# A minibinder against a Streptomyces SMI1/KNR4 protein, replacement by replacement

Our target was an SMI1/KNR4 family protein from Streptomyces, possibly just one domain of it. The site combined parts of helices with neighboring loops, including a run of prolines. Our binder was a 63-residue miniprotein that approached it with two helices.

Target sequence: MTDDELFDAVEARVREGRPTDFPQQLPLPGPAALAAVEDFERIVGRPMPPLVRRIYLEMADGGIGPFGGICALEDEGMLDGYVEYLTARLDPEDPPPPPAGVLFFCDMGCAQWFLLDCRHPDGQMWWWEEGDRYKLDLTFPQWLESWLSGRSWSERGATEAINSLKLSDESWIGPWATEGLAIEMPDGP

Starting binder: GKITEEEYEEIIAEQERLHLRMMELWVQAKEAKERGDEEELERIDEEWEVSRVRLEELFKIPR

Here is the predicted structure of the unmutated complex.
């Protein structure tokens, strides 16, 4: 699907009262401010992937997507979490922070996350489990399309979801591309 | 803008270097902890703290 088709499909799902995998209990937040996207790019140092940016600016500041939806950009959202992890006190018992440009994006529960990797122009998706990270063979548009097609990660459990994914053979991704993969590793940089 | 494009690129490059160095220090700290090397842990913690403070400063620069 194109980005326009994906955006329209998500918008239709939102109008049907199904913005996430969970029953809608509260209205979606309003769209994020442009200033919030500018702050994201200032702190992260990478452009926000275009479809992610469009969803935040034109549809809602989070609350759309698998599980309970993607994080808000503002107010205790994706950017605050990014700064907090990068500026935390060193504790060797904790997992290390993700690399620059990689953010905790969609909470799966049970210390599991989908991460958004802005080092890829469309957004590379990762699965995170308590410091273990798995590069998914999905960009953000493909991840969103997978969700819209009824392949919800919440229906199959984490292990089955991982086993259904393959890593991309294209290794444009920086040093984190090979680290911590539990299923299949591409050749690293 | 508030800074030049060249200054912006330099800030981003420094942030990435600090971030990468902090990930390396984390690995070294884990290894030092496993072998009980308290002196090395103190050295690593000092470098981590310097790096962390500098990164916080860079995040505050208007761009």

Every structure here was modelled, and every verdict on binding is a prediction drawn from a computed interface rather than an experiment.

The site had two stretches, target E41 to R46 and target V83 to A100. The binder's first helix reached both, while its second lay mainly along target L86 to L90. A script chose the replacements, always in the binder, and applied each trial to the running best.

## Trial 1: E56K

We began on the second helix, where binder E56 rested against target T87. With lysine there, the design outperformed the start in silico, and E56K was carried forward.

K56 still leaned on target T87. Elsewhere, binder E49 gained a salt bridge to target R89 and binder R52 packed against that arginine, while binder Y8 and W26 lost some contacts. The benefit may have been indirect, since the lysine found no new partner.

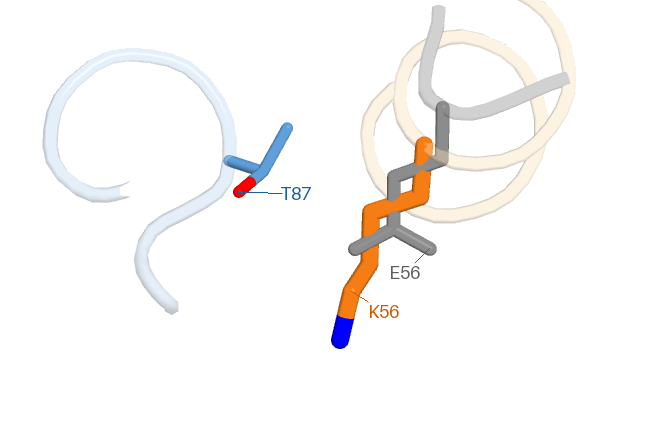
E56K beside target T87, with the old side chain in gray, the new one in orange and target residues in blue. In every panel, a dashed line is a polar contact in that particular model; the text goes by what most predictions agree on, which may be fewer bonds.

## Trial 2: R52Y

Binder R52 hydrogen-bonded to the backbone of target T87 and lay across target T87, A88 and R89, close to the last one's positive charge. Tyrosine underperformed the running best by a wide margin in silico and was discarded.

The complex could no longer be modelled with confidence. Arginine's flexible reach and backbone hydrogen bond were probably worth more than any relief from charge repulsion.

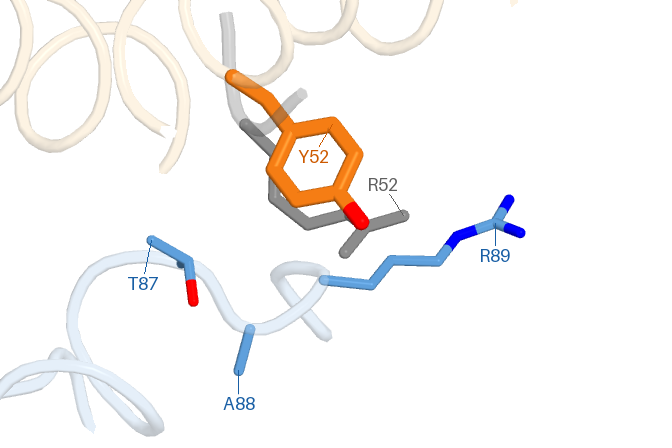
R52Y with target T87, A88 and R89.

## Trial 3: Q15L

On the first helix, binder Q15 made a hydrogen bond to the backbone of target I43. The leucine version underperformed in silico, so glutamine stayed.

L15 had no lasting contact with the target, although binder M23 picked up target P96. A leucine side chain cannot hydrogen-bond, and losing that link was the likely cost at this stage.

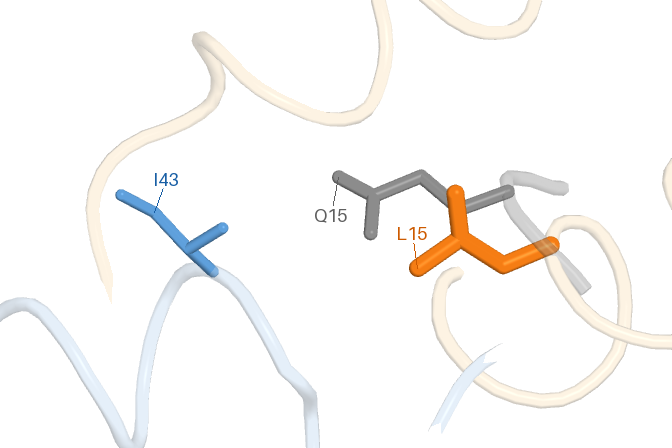
Q15L near target I43.

## Trial 4: E39A

Binder E39, on the second helix, had no regular partner on the target. In silico, alanine outperformed it, and E39A joined the running best.

A39 was equally detached. Farther away, binder E5 formed a salt bridge with target R42, and binder M23 met target P98 and I173. Alanine generally favors helices, but the contacts don't show how it produced this gain.

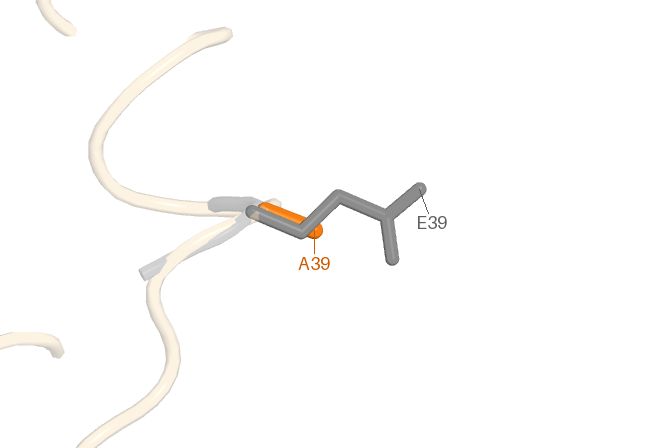
E39A, with no target residue close enough to draw.

## Trial 5: Q15R, V27I, F59Y and R63E

Binder Q15 bonded to the target I43 backbone, and binder V27 touched target I173. Binder F59 covered target I43, V83, L86 and T87, while binder R63 held target R42 by its backbone and brushed target I43. Together, the replacements matched the running best in silico and were not kept.

R15 and I27 preserved their predecessors' contacts, Y59 retained only target V83 and T87, and E63 let go. Those losses were either cheap or offset within the group.

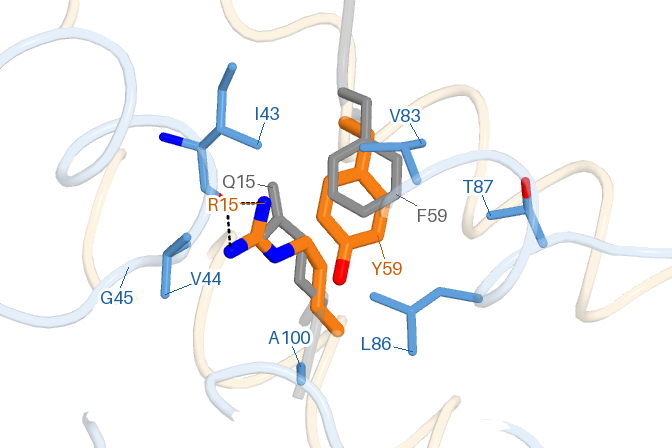
F59Y and Q15R with target residues including I43, V83, L86 and T87.

## Trial 6: H19S

Binder H19 sat against target L86, P99 and A100, hydrogen-bonding to the backbone of target P98 and A100. Serine gave a design that outperformed the running best in silico and took its place.

S19 kept its packing on target P99 and A100 and its bond to the latter. Binder L20 now reached target P99, and binder E16 reached target R119. Some contacts disappeared, including binder Q15's hydrogen bond. Perhaps the smaller side chain let the helix settle more comfortably against the prolines.

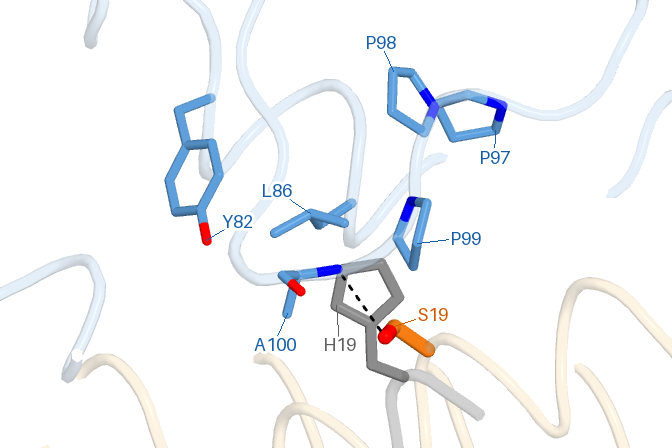
H19S with target L86 and P97 through A100.

## Trial 7: E24A

Binder E24 made no persistent contact with the target. Alanine left the design level with the running best in silico and was set aside.

A24 found no partner either. Evidently, removing an idle glutamate was no general recipe.

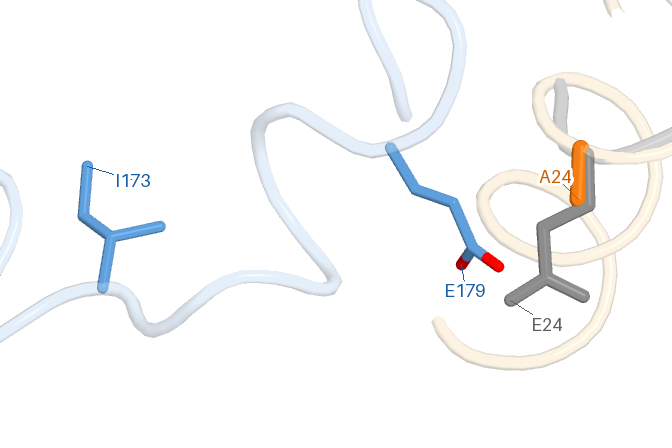
E24A with target I173 and E179.

## Trial 8: G1S, Q15I, D45A and W48Y

Binder G1 was free of the target, binder Q15 by now only grazed target I43 and A100, and binder D45 grazed target L90. Binder W48 packed against target R89 and L90 and bonded to the backbone of target A88. This combination outperformed the running best in silico, and all four replacements went forward.

S1 stayed free, I15 and A45 stayed marginal, and Y48 reproduced the tryptophan's contacts. Binder W26, meanwhile, gained packing on target R89, L90 and D91. That fuller fit may explain the result, though no single replacement can take the credit. Unlike in trial 3, position 15 had no hydrogen bond left to lose.

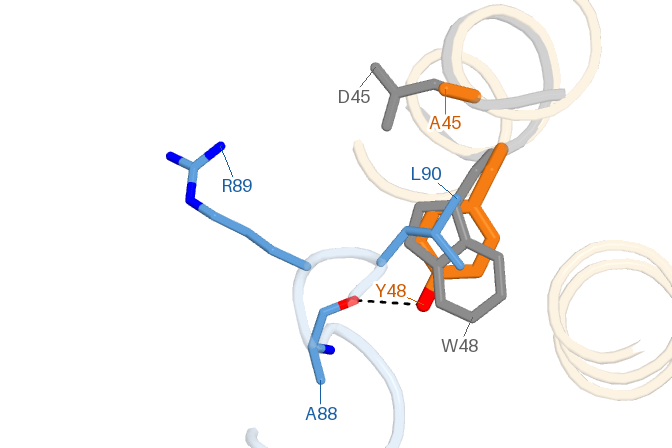
W48Y and D45A with target A88, R89 and L90.

## Trial 9: K56A

Binder K56 lay against target T87. Shortening it to alanine made no real difference in silico, and lysine remained.

A56 scarcely reached the threonine, suggesting that neither this packing nor the positive charge was essential.

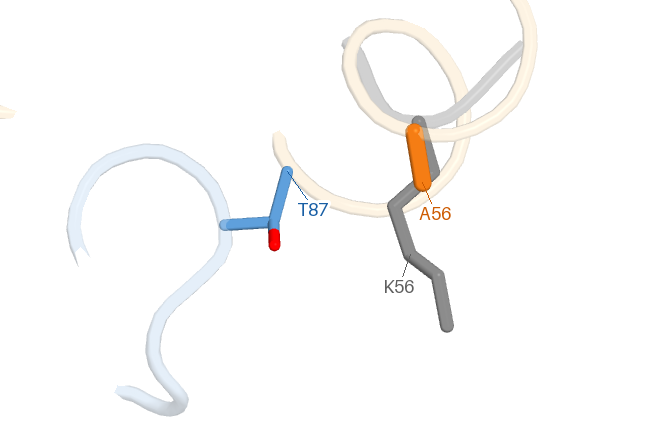
K56A beside target T87.

## Trial 10: V27H

Binder V27 only skimmed target P96. The histidine variant performed on a par with the running best in silico and was not adopted.

H27 did pack against that proline, but the added contact apparently contributed little.

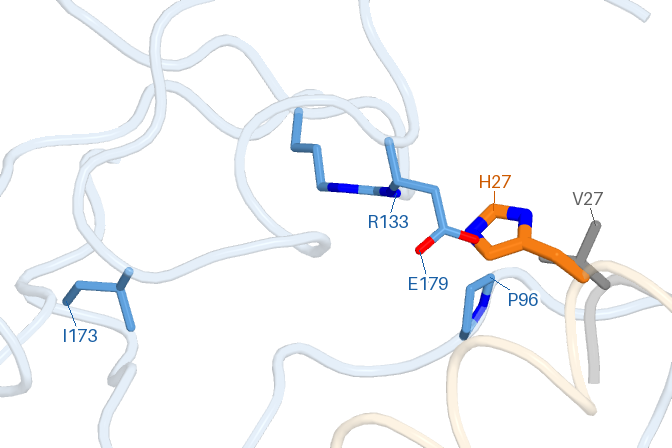
V27H with target P96, R133, I173 and E179.

## Trial 11: K30M

Binder K30 touched target P92 and hydrogen-bonded to the backbone of target P92 and D94. In silico, methionine came out about even, so we still had lysine.

M30 lost the hydrogen bonds but packed on target P92 and P95. Nonpolar contact with the proline rings may have compensated.

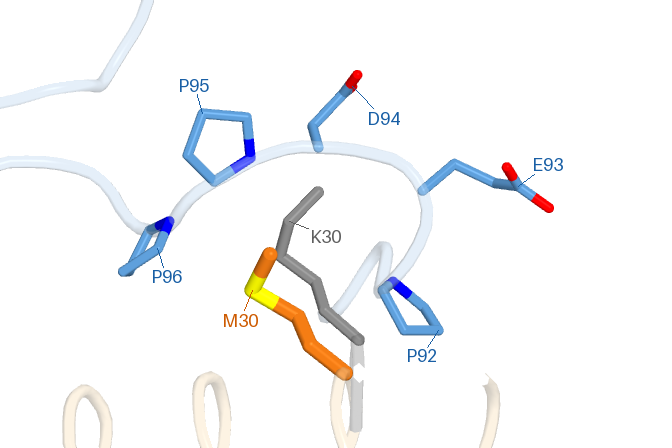
K30M along target P92 through P96.

## Trial 12: E34D

Binder E34 had no consistent contact with the target. Aspartate neither outperformed nor underperformed it in silico, and the running best stood.

D34 also remained out of contact. With the charge preserved, the interface presumably had little to notice.

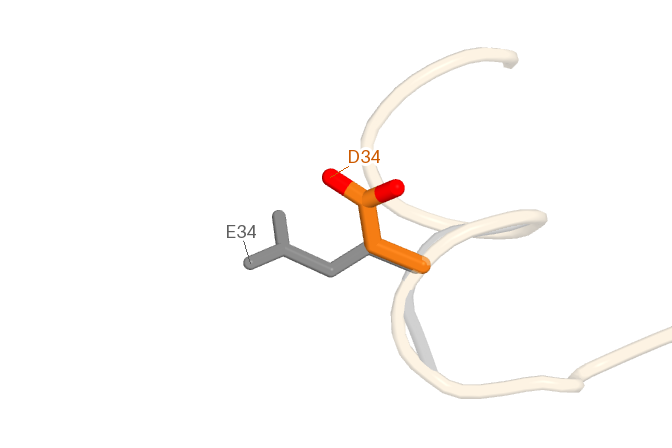
E34D, with no target residue within drawing range.

## Trial 13: L20M

Binder L20 rested on target P99. The methionine design tied with the running best in silico and went no further.

M20 held that proline and added target W176. Either flexible, nonpolar chain seemed adequate here.

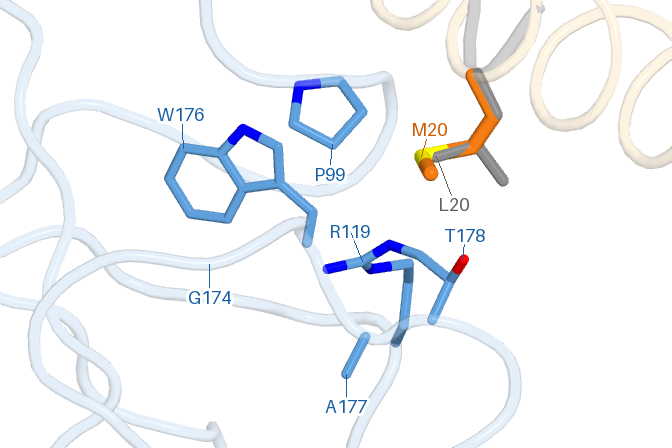
L20M with target residues including P99 and W176.

## Trial 14: I15Q, M23G, S51A and K56E

Binder I15 lightly touched target A100, binder M23 packed on target P98 and P99, binder S51 had no stable partner, and binder K56 met target T87. The set left performance essentially unchanged in silico and was not retained.

Q15 stayed marginal, A51 stayed detached, and G23 gave up the methionine's packing. E56 still met target T87. Glutamate's return without a net penalty was another reason not to read trial 1 as a simple charge preference.

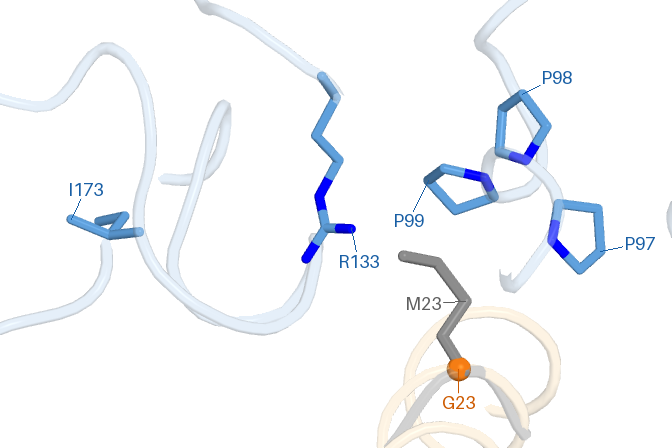
M23G with target residues including P97, P98 and P99.

## Trial 15: Y8H

Binder Y8 hydrogen-bonded to the backbone of target E41 and R42. Histidine fared much the same in silico, leaving tyrosine in place.

The shorter H8 made only glancing contact with target R42, so those bonds were probably dispensable.

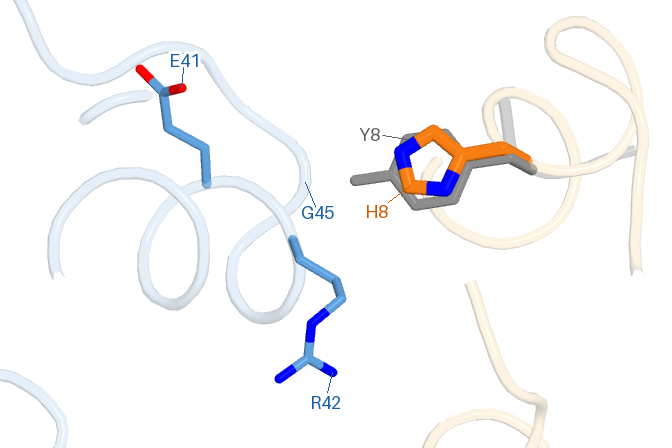
Y8H with target E41, R42 and G45.

## Trial 16: L20F

We returned to binder L20, on target P99. Phenylalanine held even with it in silico and was not carried forward.

F20 packed on target P175 instead, and binder S19 also lost its packing on target P99. One proline contact may simply have substituted for another.

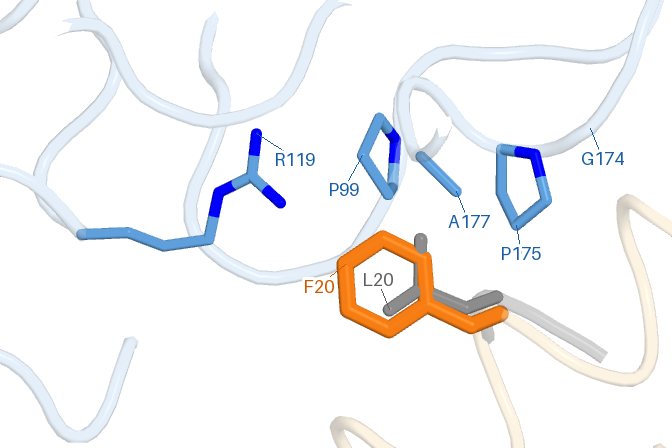
L20F with target residues including P99 and P175.

## Trial 17: E16V, L20E, Y48Q and R52D

Binder E16 formed a salt bridge with target R46, and binder L20 lay on target P99. Binder Y48 bonded to the target A88 backbone and covered target R89 and L90. Binder R52 bonded to the target T87 backbone and packed on target T87 and R89. The design heavily underperformed the running best in silico and was dropped.

V16 lost the salt bridge, and E20 left the proline. Q48 traded the ring's contacts for a bond to the target L90 backbone, while D52 kept only packing on target T87. Binder W26 also slipped off target R89 and D91. Losing R52 was a plausible contributor, given trial 2, but the blame cannot be separated.

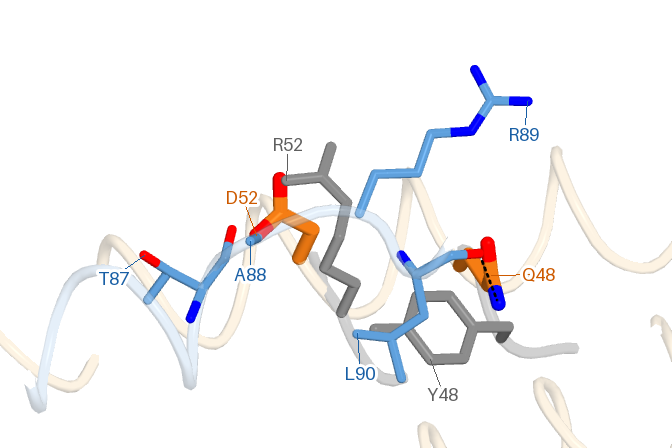
R52D and Y48Q with target T87 through L90.

## Trial 18: Y48F

Binder Y48 packed on target R89 and L90, with a hydrogen bond to the target A88 backbone. Phenylalanine performed comparably in silico, and tyrosine was kept.

F48 preserved the packing without the bond, suggesting that the ring mattered more than its hydroxyl.

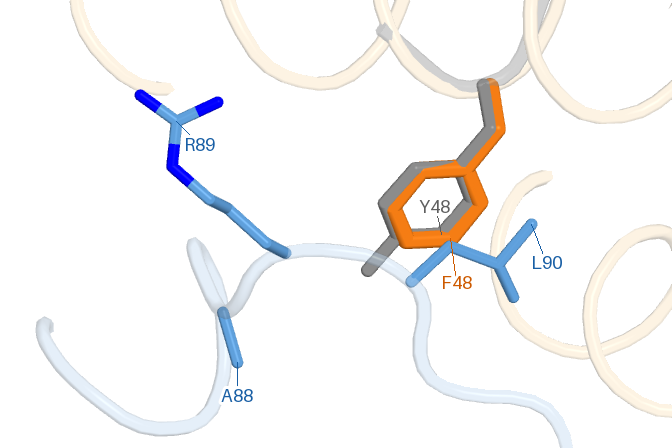
Y48F with target A88, R89 and L90.

## What this target wants from a binder

The overall best came from trial 8 and carried G1S, Q15I, H19S, E39A, D45A, W48Y and E56K. It far outperformed the start in silico, with a confidently predicted interface.

Final binder: SKITEEEYEEIIAEIERLSLRMMELWVQAKEAKERGDEAELERIAEEYEVSRVRLKELFKIPR

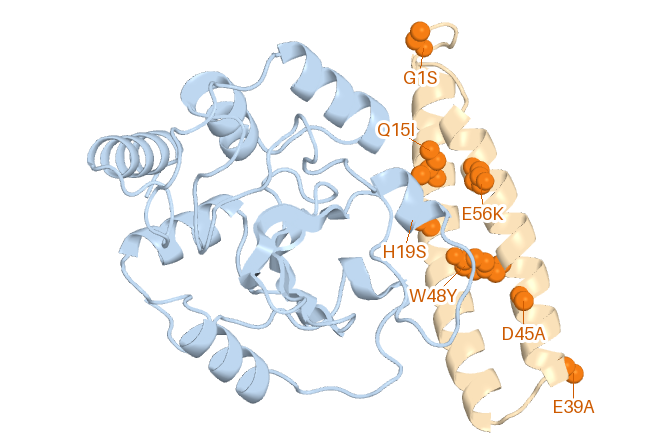
The whole final complex, with the target pale blue, the binder pale orange and side chains that differ from the start as orange spheres.

The predictions favored arginine at binder position 52, reaching the target T87 backbone, and small, polar serine over histidine at binder position 19, beside target P99 and A100. They accepted an aromatic ring at binder position 48 against target R89 and L90, and varied nonpolar chains at binder position 20.

Binder W26 spread along target A88 to P97, binder L55 and F59 covered target L86 and T87, and binder E16 and K33 paired with target R46 and E93. None was replaced alone, so the case for these large nonpolar and complementary charged side chains rested on their modelled contacts.

The predictions argued against giving up binder R52, removing an active backbone hydrogen bond at binder position 15, or stripping the salt bridge and nonpolar packing together. Above all, they favored a binder that fitted the target's proline-rich loop and engaged its exposed backbone, while an extra contact at the edge seldom made a difference.